The target is a DUF1090 domain-containing protein from Betaproteobacteria, and the sequence here may be just one domain of it. The site is mostly helical, with a strongly acidic stretch alongside some basic and hydrophobic side chains.

Target sequence: MKRSVWCLSAVLSVMALPAWADNPACQYRAAEIQNQINYARQHGNVHRERGLERALANVQMHCRDADLLRDVQEDIREQEEDIQERLDEIAEKRAEGRQDKVEKLEKKLERDRAKLEQLQDELKELQALGAQ

Starting nanobody: EVQLQASGGGFVQPGGSLRLSCAASGATSDINHMGWFRQAPGKEREFVSAISTSGRGRHYYADSVKGRFTISRDNSKNTVYLQMNSLRAEDTATYYCAWSTRGVRGGYYDYWGQGTQVTVSS

Here is the predicted structure of the unmutated complex.
């Protein structure tokens, strides 16, 4: 039946951006913000809705895929620096014999490393969306 | 629901100073940077300054304001301050605060406040 194939194909195609789209990662991000606007409106969250409308306008007017890449790459660099600072602090507290501090810092380091992995995955996602 | 309120704008003569503040309410655990932008009539919105919420609290400034503006944050109150010294006519703009989930300059500023007017007139 032509209707069954058309309906399934059309639904899946709505979620994909064309490969030739201008700033495709920005366009994907605009769609994400629109979904959040719809959610806020549906739940009567007027202040969140208004803030998201400003965010959407900012993306539509100013977003460039290169800027999204740069922002995530900058966050990766910041996180790598934060991890190194944590490692230095751990070494310092270990040398002072403060094992109680070392244990707390090691738990923070574990969270820091997980965040770095999340940022690296996000960079790959942007590249997969076609960001250059 | 995050709501940002910017305040502290006004009229000053060239060479004067103003202190802007931006207070936030609501859950903010995913906020990565807090920033200031400005927009003059007929011009595009431009980045002014930002501060990170983690680590040692890295500070970022646009070249046009370095040495004149100082950003700071009170982590206990989710409030960001912009001390603006040595103001010039070209600093005249509506100033907006915004909070980013990623980076300092671009498209991840998901939370925006209402603007506050700064006018530097000679």
């Amino acid at each position: 039946m032509k209707r069954s194939v058309w309906c399934l194909s059309a639904v899946l195609s709505v979620m994909a951006l064309p490969a030739w789209a201008d700033n495709p990662a920005c366009q994907y991000r605009a769609a994400e913000i629109q979904n959040q606007i719809n959610y806020a409106r549906q739940h009567g969250n007027v202040h969140r809705e208004r803030g998201l409308e400003r965010a959407l306008a900012n993306v539509q007017m100013h977003c460039r895929d290169a800027d999204l890449l740069r922002d995530v790459q900058e966050d990766i660099r910041e996180q790598e620096e934060d991890i190194q600072e944590r490692l230095d602090e751990i070494a310092e507290k270990r040398a002072e014999g403060r094992q109680d501090k070392v244990e707390k810092l090691e738990k923070k380091l574990e969270r820091d490393r997980a965040k770095l992995e999340q940022l690296q995955d996000e960079l790959k996602e942007l590249q997969a969306l076609g960001a250059q | 629901e995050v709501q940002l309120q910017a305040s502290g704008g006004g009229f000053v003569q060239p060479g004067g100073s103003l202190r802007l503040s931006c207070a936030a309410s609501g859950a903010t655990s995913d906020i990565n940077h807090m920033g200031w932008f400005r927009q003059a009539p007929g011009k595009e919105r431009e980045f002014v300054s930002a501060i990170s919420t983690s680590g040692r609290g890295r500070h970022y400034y646009a070249d046009s304001v370095k040495g004149r503006f100082t950003i700071s944050r009170d982590n206990s109150k989710n409030t960001v301050y912009l001390q603006m010294n040595s103001l010039r006519a070209e600093d005249t703009a509506t100033y907006y605060c915004a909070w980013s989930t990623r980076g300092v300059r671009g498209g991840y500023y998901d939370y925006w406040g209402q603007g506050t007017q700064v006018t530097v007139s000679s």

Numbering runs sequentially along each chain, without an antibody scheme. All structures here are predictions, and the binding outcomes are computed from their interfaces, not measured. Every replacement is in the nanobody, and each step is compared with the reference, meaning the best design so far.

Step 1 combines R102T and V104R in CDR3. R102 packs against target L119 and forms a salt bridge with target E122, while V104 only grazes target D71. Computed binding goes down sharply. The model cannot place the variant reliably, so its contacts are unknown. Threonine has neither the reach nor the charge for that bridge, but either replacement could be responsible.

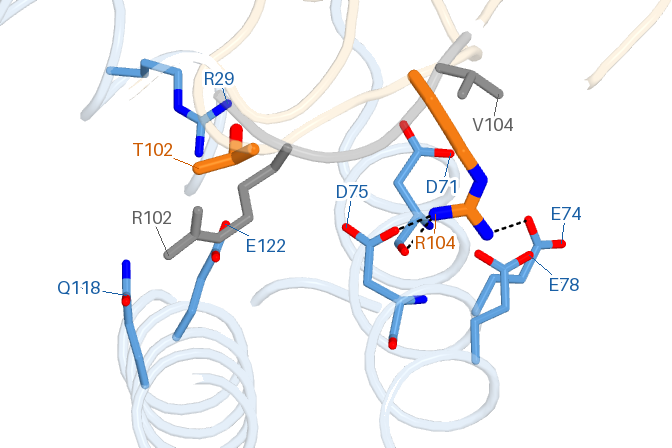
V104R and R102T near target D71, D75 and E122, with old side chains in gray, new ones in orange and target residues in blue. Throughout, dashed lines are the polar contacts of just the one model drawn; a bond that most other predictions lack is treated as absent in the text.

Step 2 pairs N32H in CDR1 with Y109F in CDR3. The old residues only brush target D75 and A55, respectively. By the model, this variant is far less likely to bind. No dependable pose emerges, and such faint original contacts do not explain the drop.

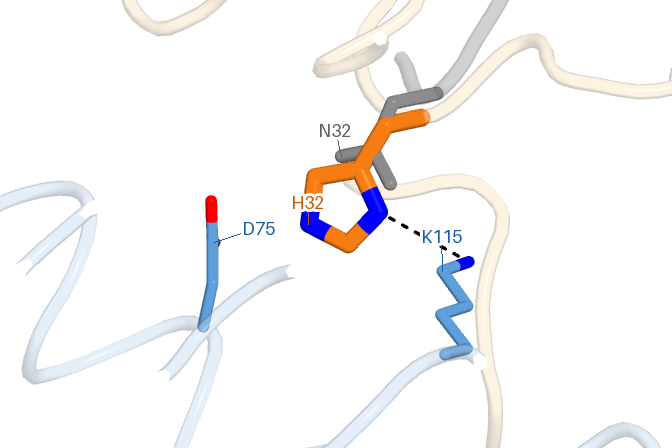
N32H with target D75 and K115.

Step 3 tries R102H and Y111F. R102 is the partner of target L119 and E122, whereas Y111, also in CDR3, has no steady contact. The modelled interaction gets much weaker, and the binder's placement is uncertain. Histidine is shorter than arginine and mostly neutral, so it probably serves the glutamate poorly, though Y111F may contribute.

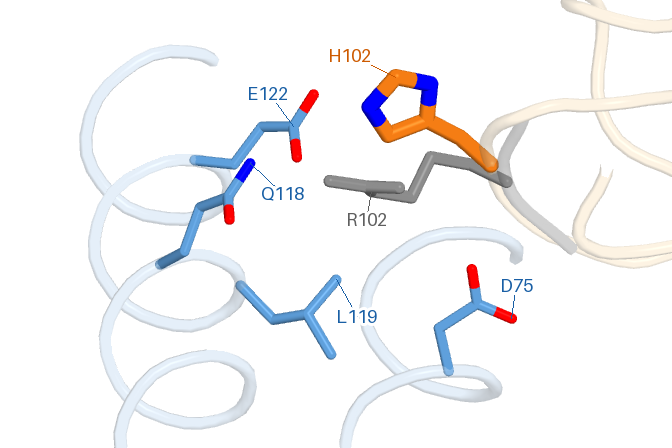
R102H laid onto the earlier design's pose, with target D75, Q118, L119 and E122.

Step 4 is R56T alone, in CDR2, where the arginine lies against target E85 and pairs with its charge. This is expected to reduce affinity greatly. There is no trustworthy pose to inspect, but the simplest inference is that this acidic patch needs a long, positive side chain opposite it.

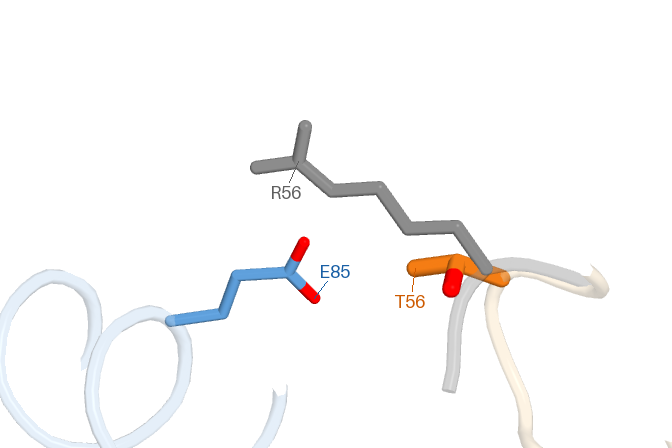
R56T laid onto the earlier design's pose, beside target E85.

Step 5 makes R102F and G106L. Besides the arginine that meets target L119 and E122, it replaces a CDR3 glycine whose backbone hydrogen-bonds to target D71. Computed binding falls a long way, with no settled pose. Phenylalanine cannot form a salt bridge, and leucine may restrict a backbone shape that glycine allows.

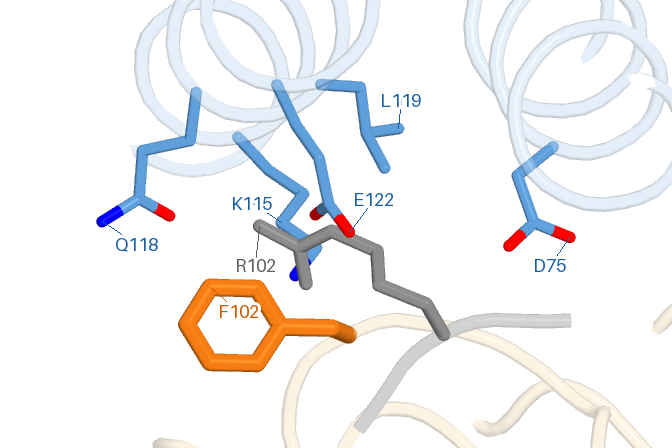
R102F among target K115, Q118, L119 and E122.

Step 6 brings R102H together with G107Y. R102 bridges to target E122, and the backbone of G107 hydrogen-bonds to target R29. The model rates this pair much less likely to bind and finds no convincing placement. A bulky ring could crowd the loop, but the missing arginine may be explanation enough.

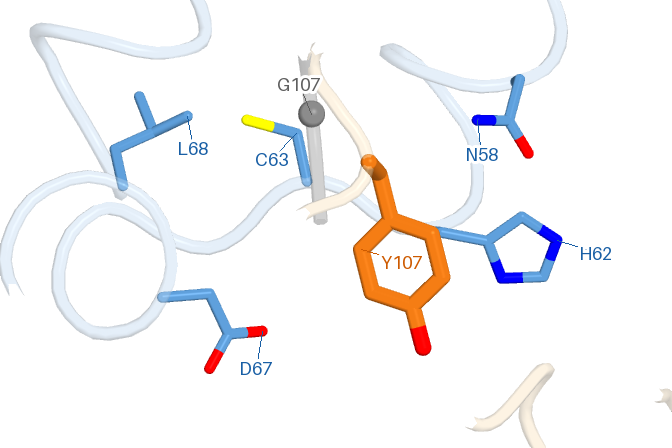
G107Y with target N58, H62, D67 and L68.

Step 7 is N32S, at the CDR1 asparagine that grazes target D75. The modelled interaction gets stronger. S32 now hydrogen-bonds to D75, perhaps because its short hydroxyl side chain suits the spacing. Elsewhere, binder R56 stops packing on target E85, and binder R102 comes close to the like charge of target K115. The reference now carries N32S.

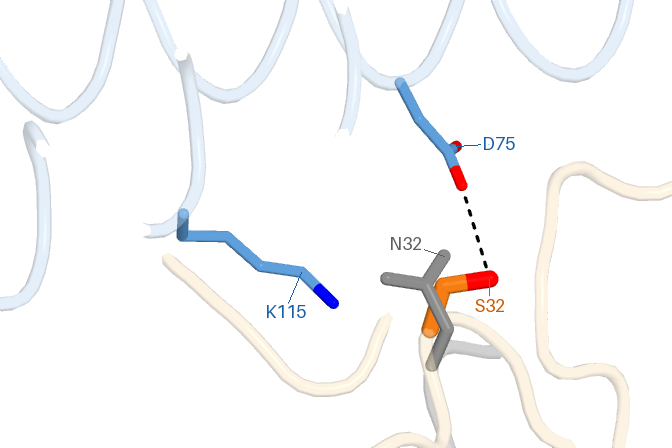
N32S beside target D75 and K115.

Step 8 tests D110M in CDR3, where the aspartate forms a salt bridge with target R29. Computed binding stays about the same. M110 packs against target A55, while binder Y108 loses its packing on target D71 and V72. Gains and losses may roughly cancel, which suggests the bridge is replaceable. The reference keeps D110.

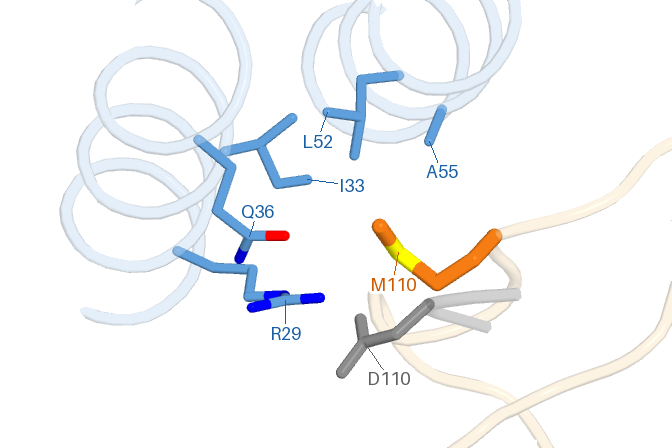
D110M with target R29, I33, L52 and A55.

Step 9 changes neighbors in CDR2, G55R and R56K. In the reference, G55 makes only glancing contact with target D82, as does R56 with target E85. The pair is expected to enhance affinity. R55 packs on D82 and bridges to target E89, despite sitting near the positive target R86, and K56 bridges to E85. Binder R102 also gains a bridge to target E125, while binder R58 loses one to D82. More positive charge plausibly suits this acidic helix, although the credit cannot be divided. Both replacements join the reference.

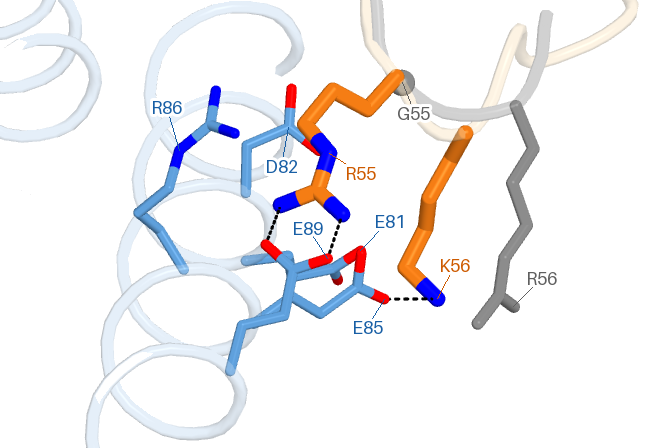
G55R and R56K with target D82, E85, R86 and E89.

Step 10 combines H33Y in CDR1 with D110M. H33 by now only skims target D75, and D110 still pairs with target R29. Computed binding goes up. Y33 hydrogen-bonds to D75, and M110 packs against target I33 and A55. Binder K56 and R58 both gain bridges to target D82, while binder R55 loses its contacts with D82 and E89. Tyrosine's longer reach and methionine's fit to a hydrophobic patch could both help. D110M was neutral earlier, which hints at Y33, but the background has changed since then. Both are carried forward.

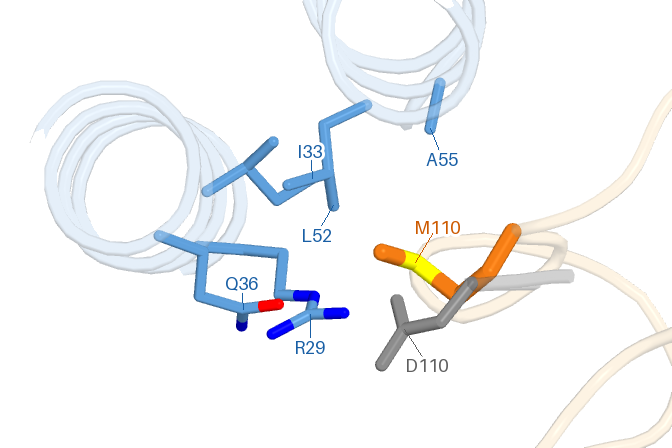
D110M near target R29, I33, L52 and A55.

Step 11 makes R58K and Y111F. R58, in CDR2, rests on target E78 and bridges to target E81 and D82, while Y111 lightly touches target R48. The modelled interaction becomes far weaker. K58 keeps the packing but not the bridges, F111 has no steady contact, and binder K56 loses its bridge to D82. Arginine's broad guanidinium group may span neighboring carboxylates better than lysine's amine, though Y111F clouds the comparison.

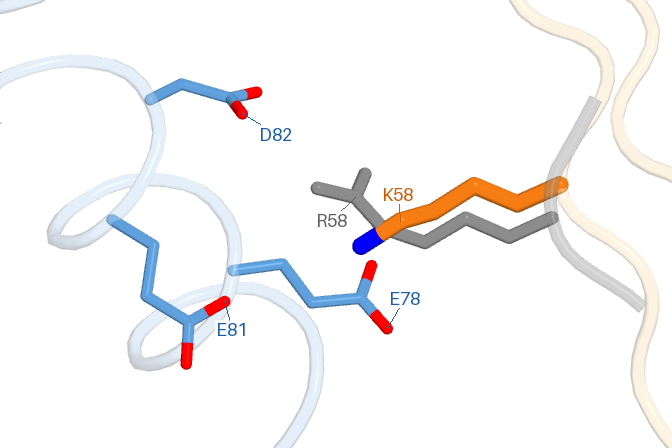
R58K with target E78, E81 and D82.

Step 12 tries R102Y and V104N. R102 packs and pairs with target E122, and the backbone of V104 hydrogen-bonds to target D71. By the model, binding becomes much less likely. Y102 still lies against E122 and hydrogen-bonds to target R29, while N104 keeps the backbone bond and adds packing on D71. However, the E122 bridge is gone, as are those from binder R105 to D71 and binder K56 to target D82. Neutral contacts seem a poor exchange for charge pairs here.

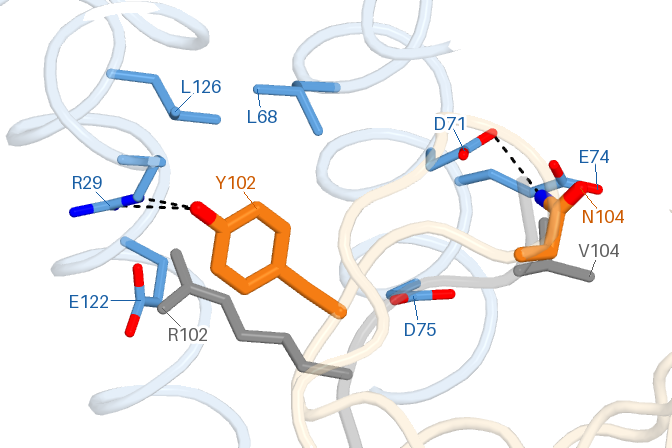
R102Y and V104N with target R29, D71, D75 and E122.

Step 13 pairs R102Y with R105F in CDR3. R102 bridges to target E122. R105 bridges to target D71 and E74, bonds to D71 through its backbone, and packs on target R70 despite their like charges. A large reduction in affinity is expected. The pose shifts, with Y102 hydrogen-bonding to E122 and F105 packing on target D67, R70 and D71. The hydrogen bonds from binder Y60 to target E78 and binder G107 to target R29 disappear. Removing both positive charges probably costs more than any relief of repulsion with R70.

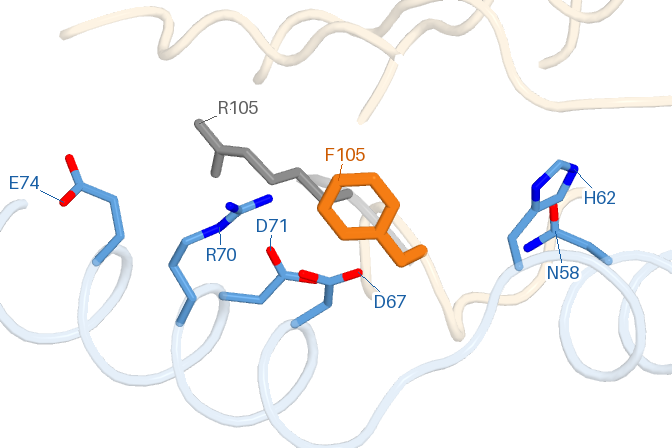
R105F with target D67, R70, D71 and E74.

Step 14 makes R58M and Y109I. R58 lies on target E78 and pairs with target E81 and D82, while Y109 brushes target A55. Computed binding drops steeply. M58 retains only the E78 packing, I109 makes faint contact with target A55 and N58, and binder K56 again loses its bridge to D82. As with lysine, the lost bridges at position 58 are the likely cause, though Y109I may share the blame.

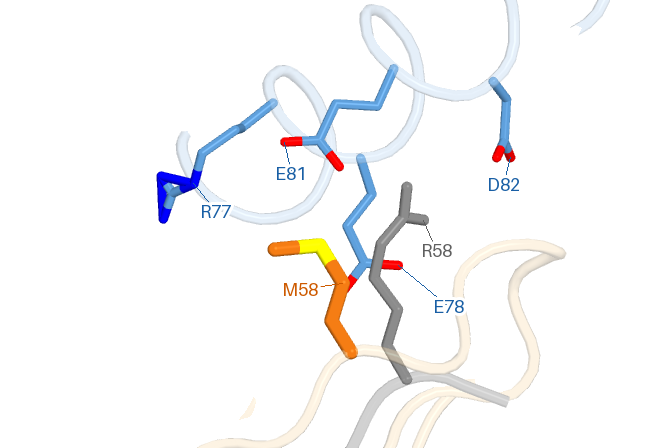
R58M with target R77, E78, E81 and D82.

Step 15 is Y111F alone, removing the hydroxyl from a tyrosine that grazes target R48. The modelled interaction gets weaker. F111 grazes R48 just the same, so local contacts do not explain the result, although binder K56 loses its bridge to target D82. The decline is smaller than in step 11, suggesting that R58K added a cost of its own.

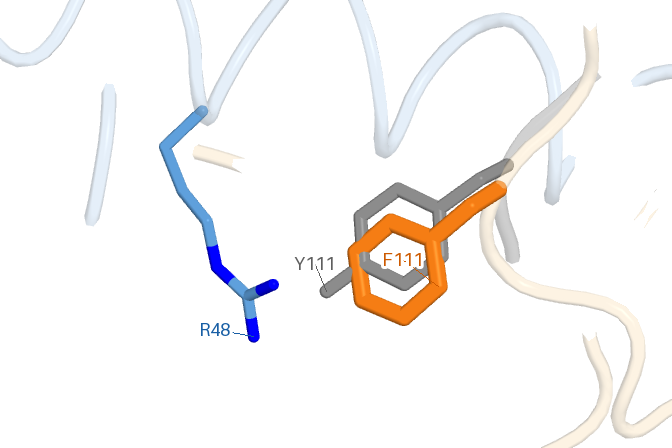
Y111F beside target R48.

The best design overall is the reference from step 10, carrying N32S, H33Y, G55R, R56K and D110M. It is predicted to bind far better than the start, with moderate confidence in the modelled interface.

Final nanobody: EVQLQASGGGFVQPGGSLRLSCAASGATSDISYMGWFRQAPGKEREFVSAISTSRKGRHYYADSVKGRFTISRDNSKNTVYLQMNSLRAEDTATYYCAWSTRGVRGGYYMYWGQGTQVTVSS

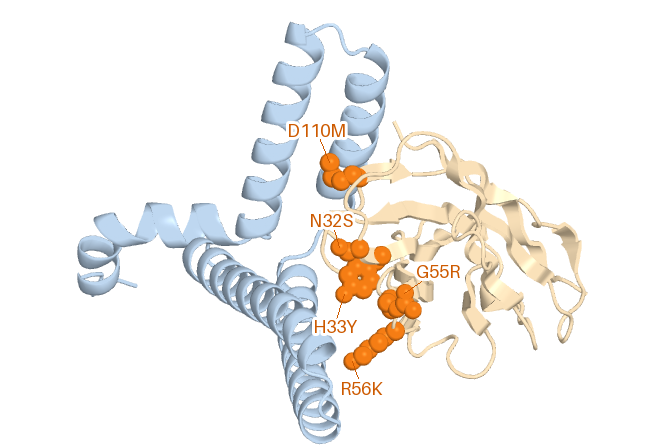
The final complex, with the target in pale blue, the binder in pale orange and side chains that differ from the start as orange spheres.

Against this target, the predictions favor long, positive side chains facing the acidic surface: binder K56 at target D82 and E85, R58 at E81 and D82, R105 at D71 and E74, and R102 at E122. They also favor hydroxyl groups, with binder Y33 bonding to target D75 and Y60 to target E78. Serine is preferred at binder position 32, although its bond to D75 is not evident in the final interface. Hydrophobic packing comes from binder Y108 on target R29 and L68, M110 on I33 and A55, and framework W112 on R54 and N58.

The predictions argue against a short, neutral residue at binder position 56 and against removing the Y111 hydroxyl. Binder R58, R102 and R105 look best left as arginines, and G106 and G107 as glycines whose backbones bond to target D71 and R29. That advice is less certain, because those positions were only ever changed alongside another replacement.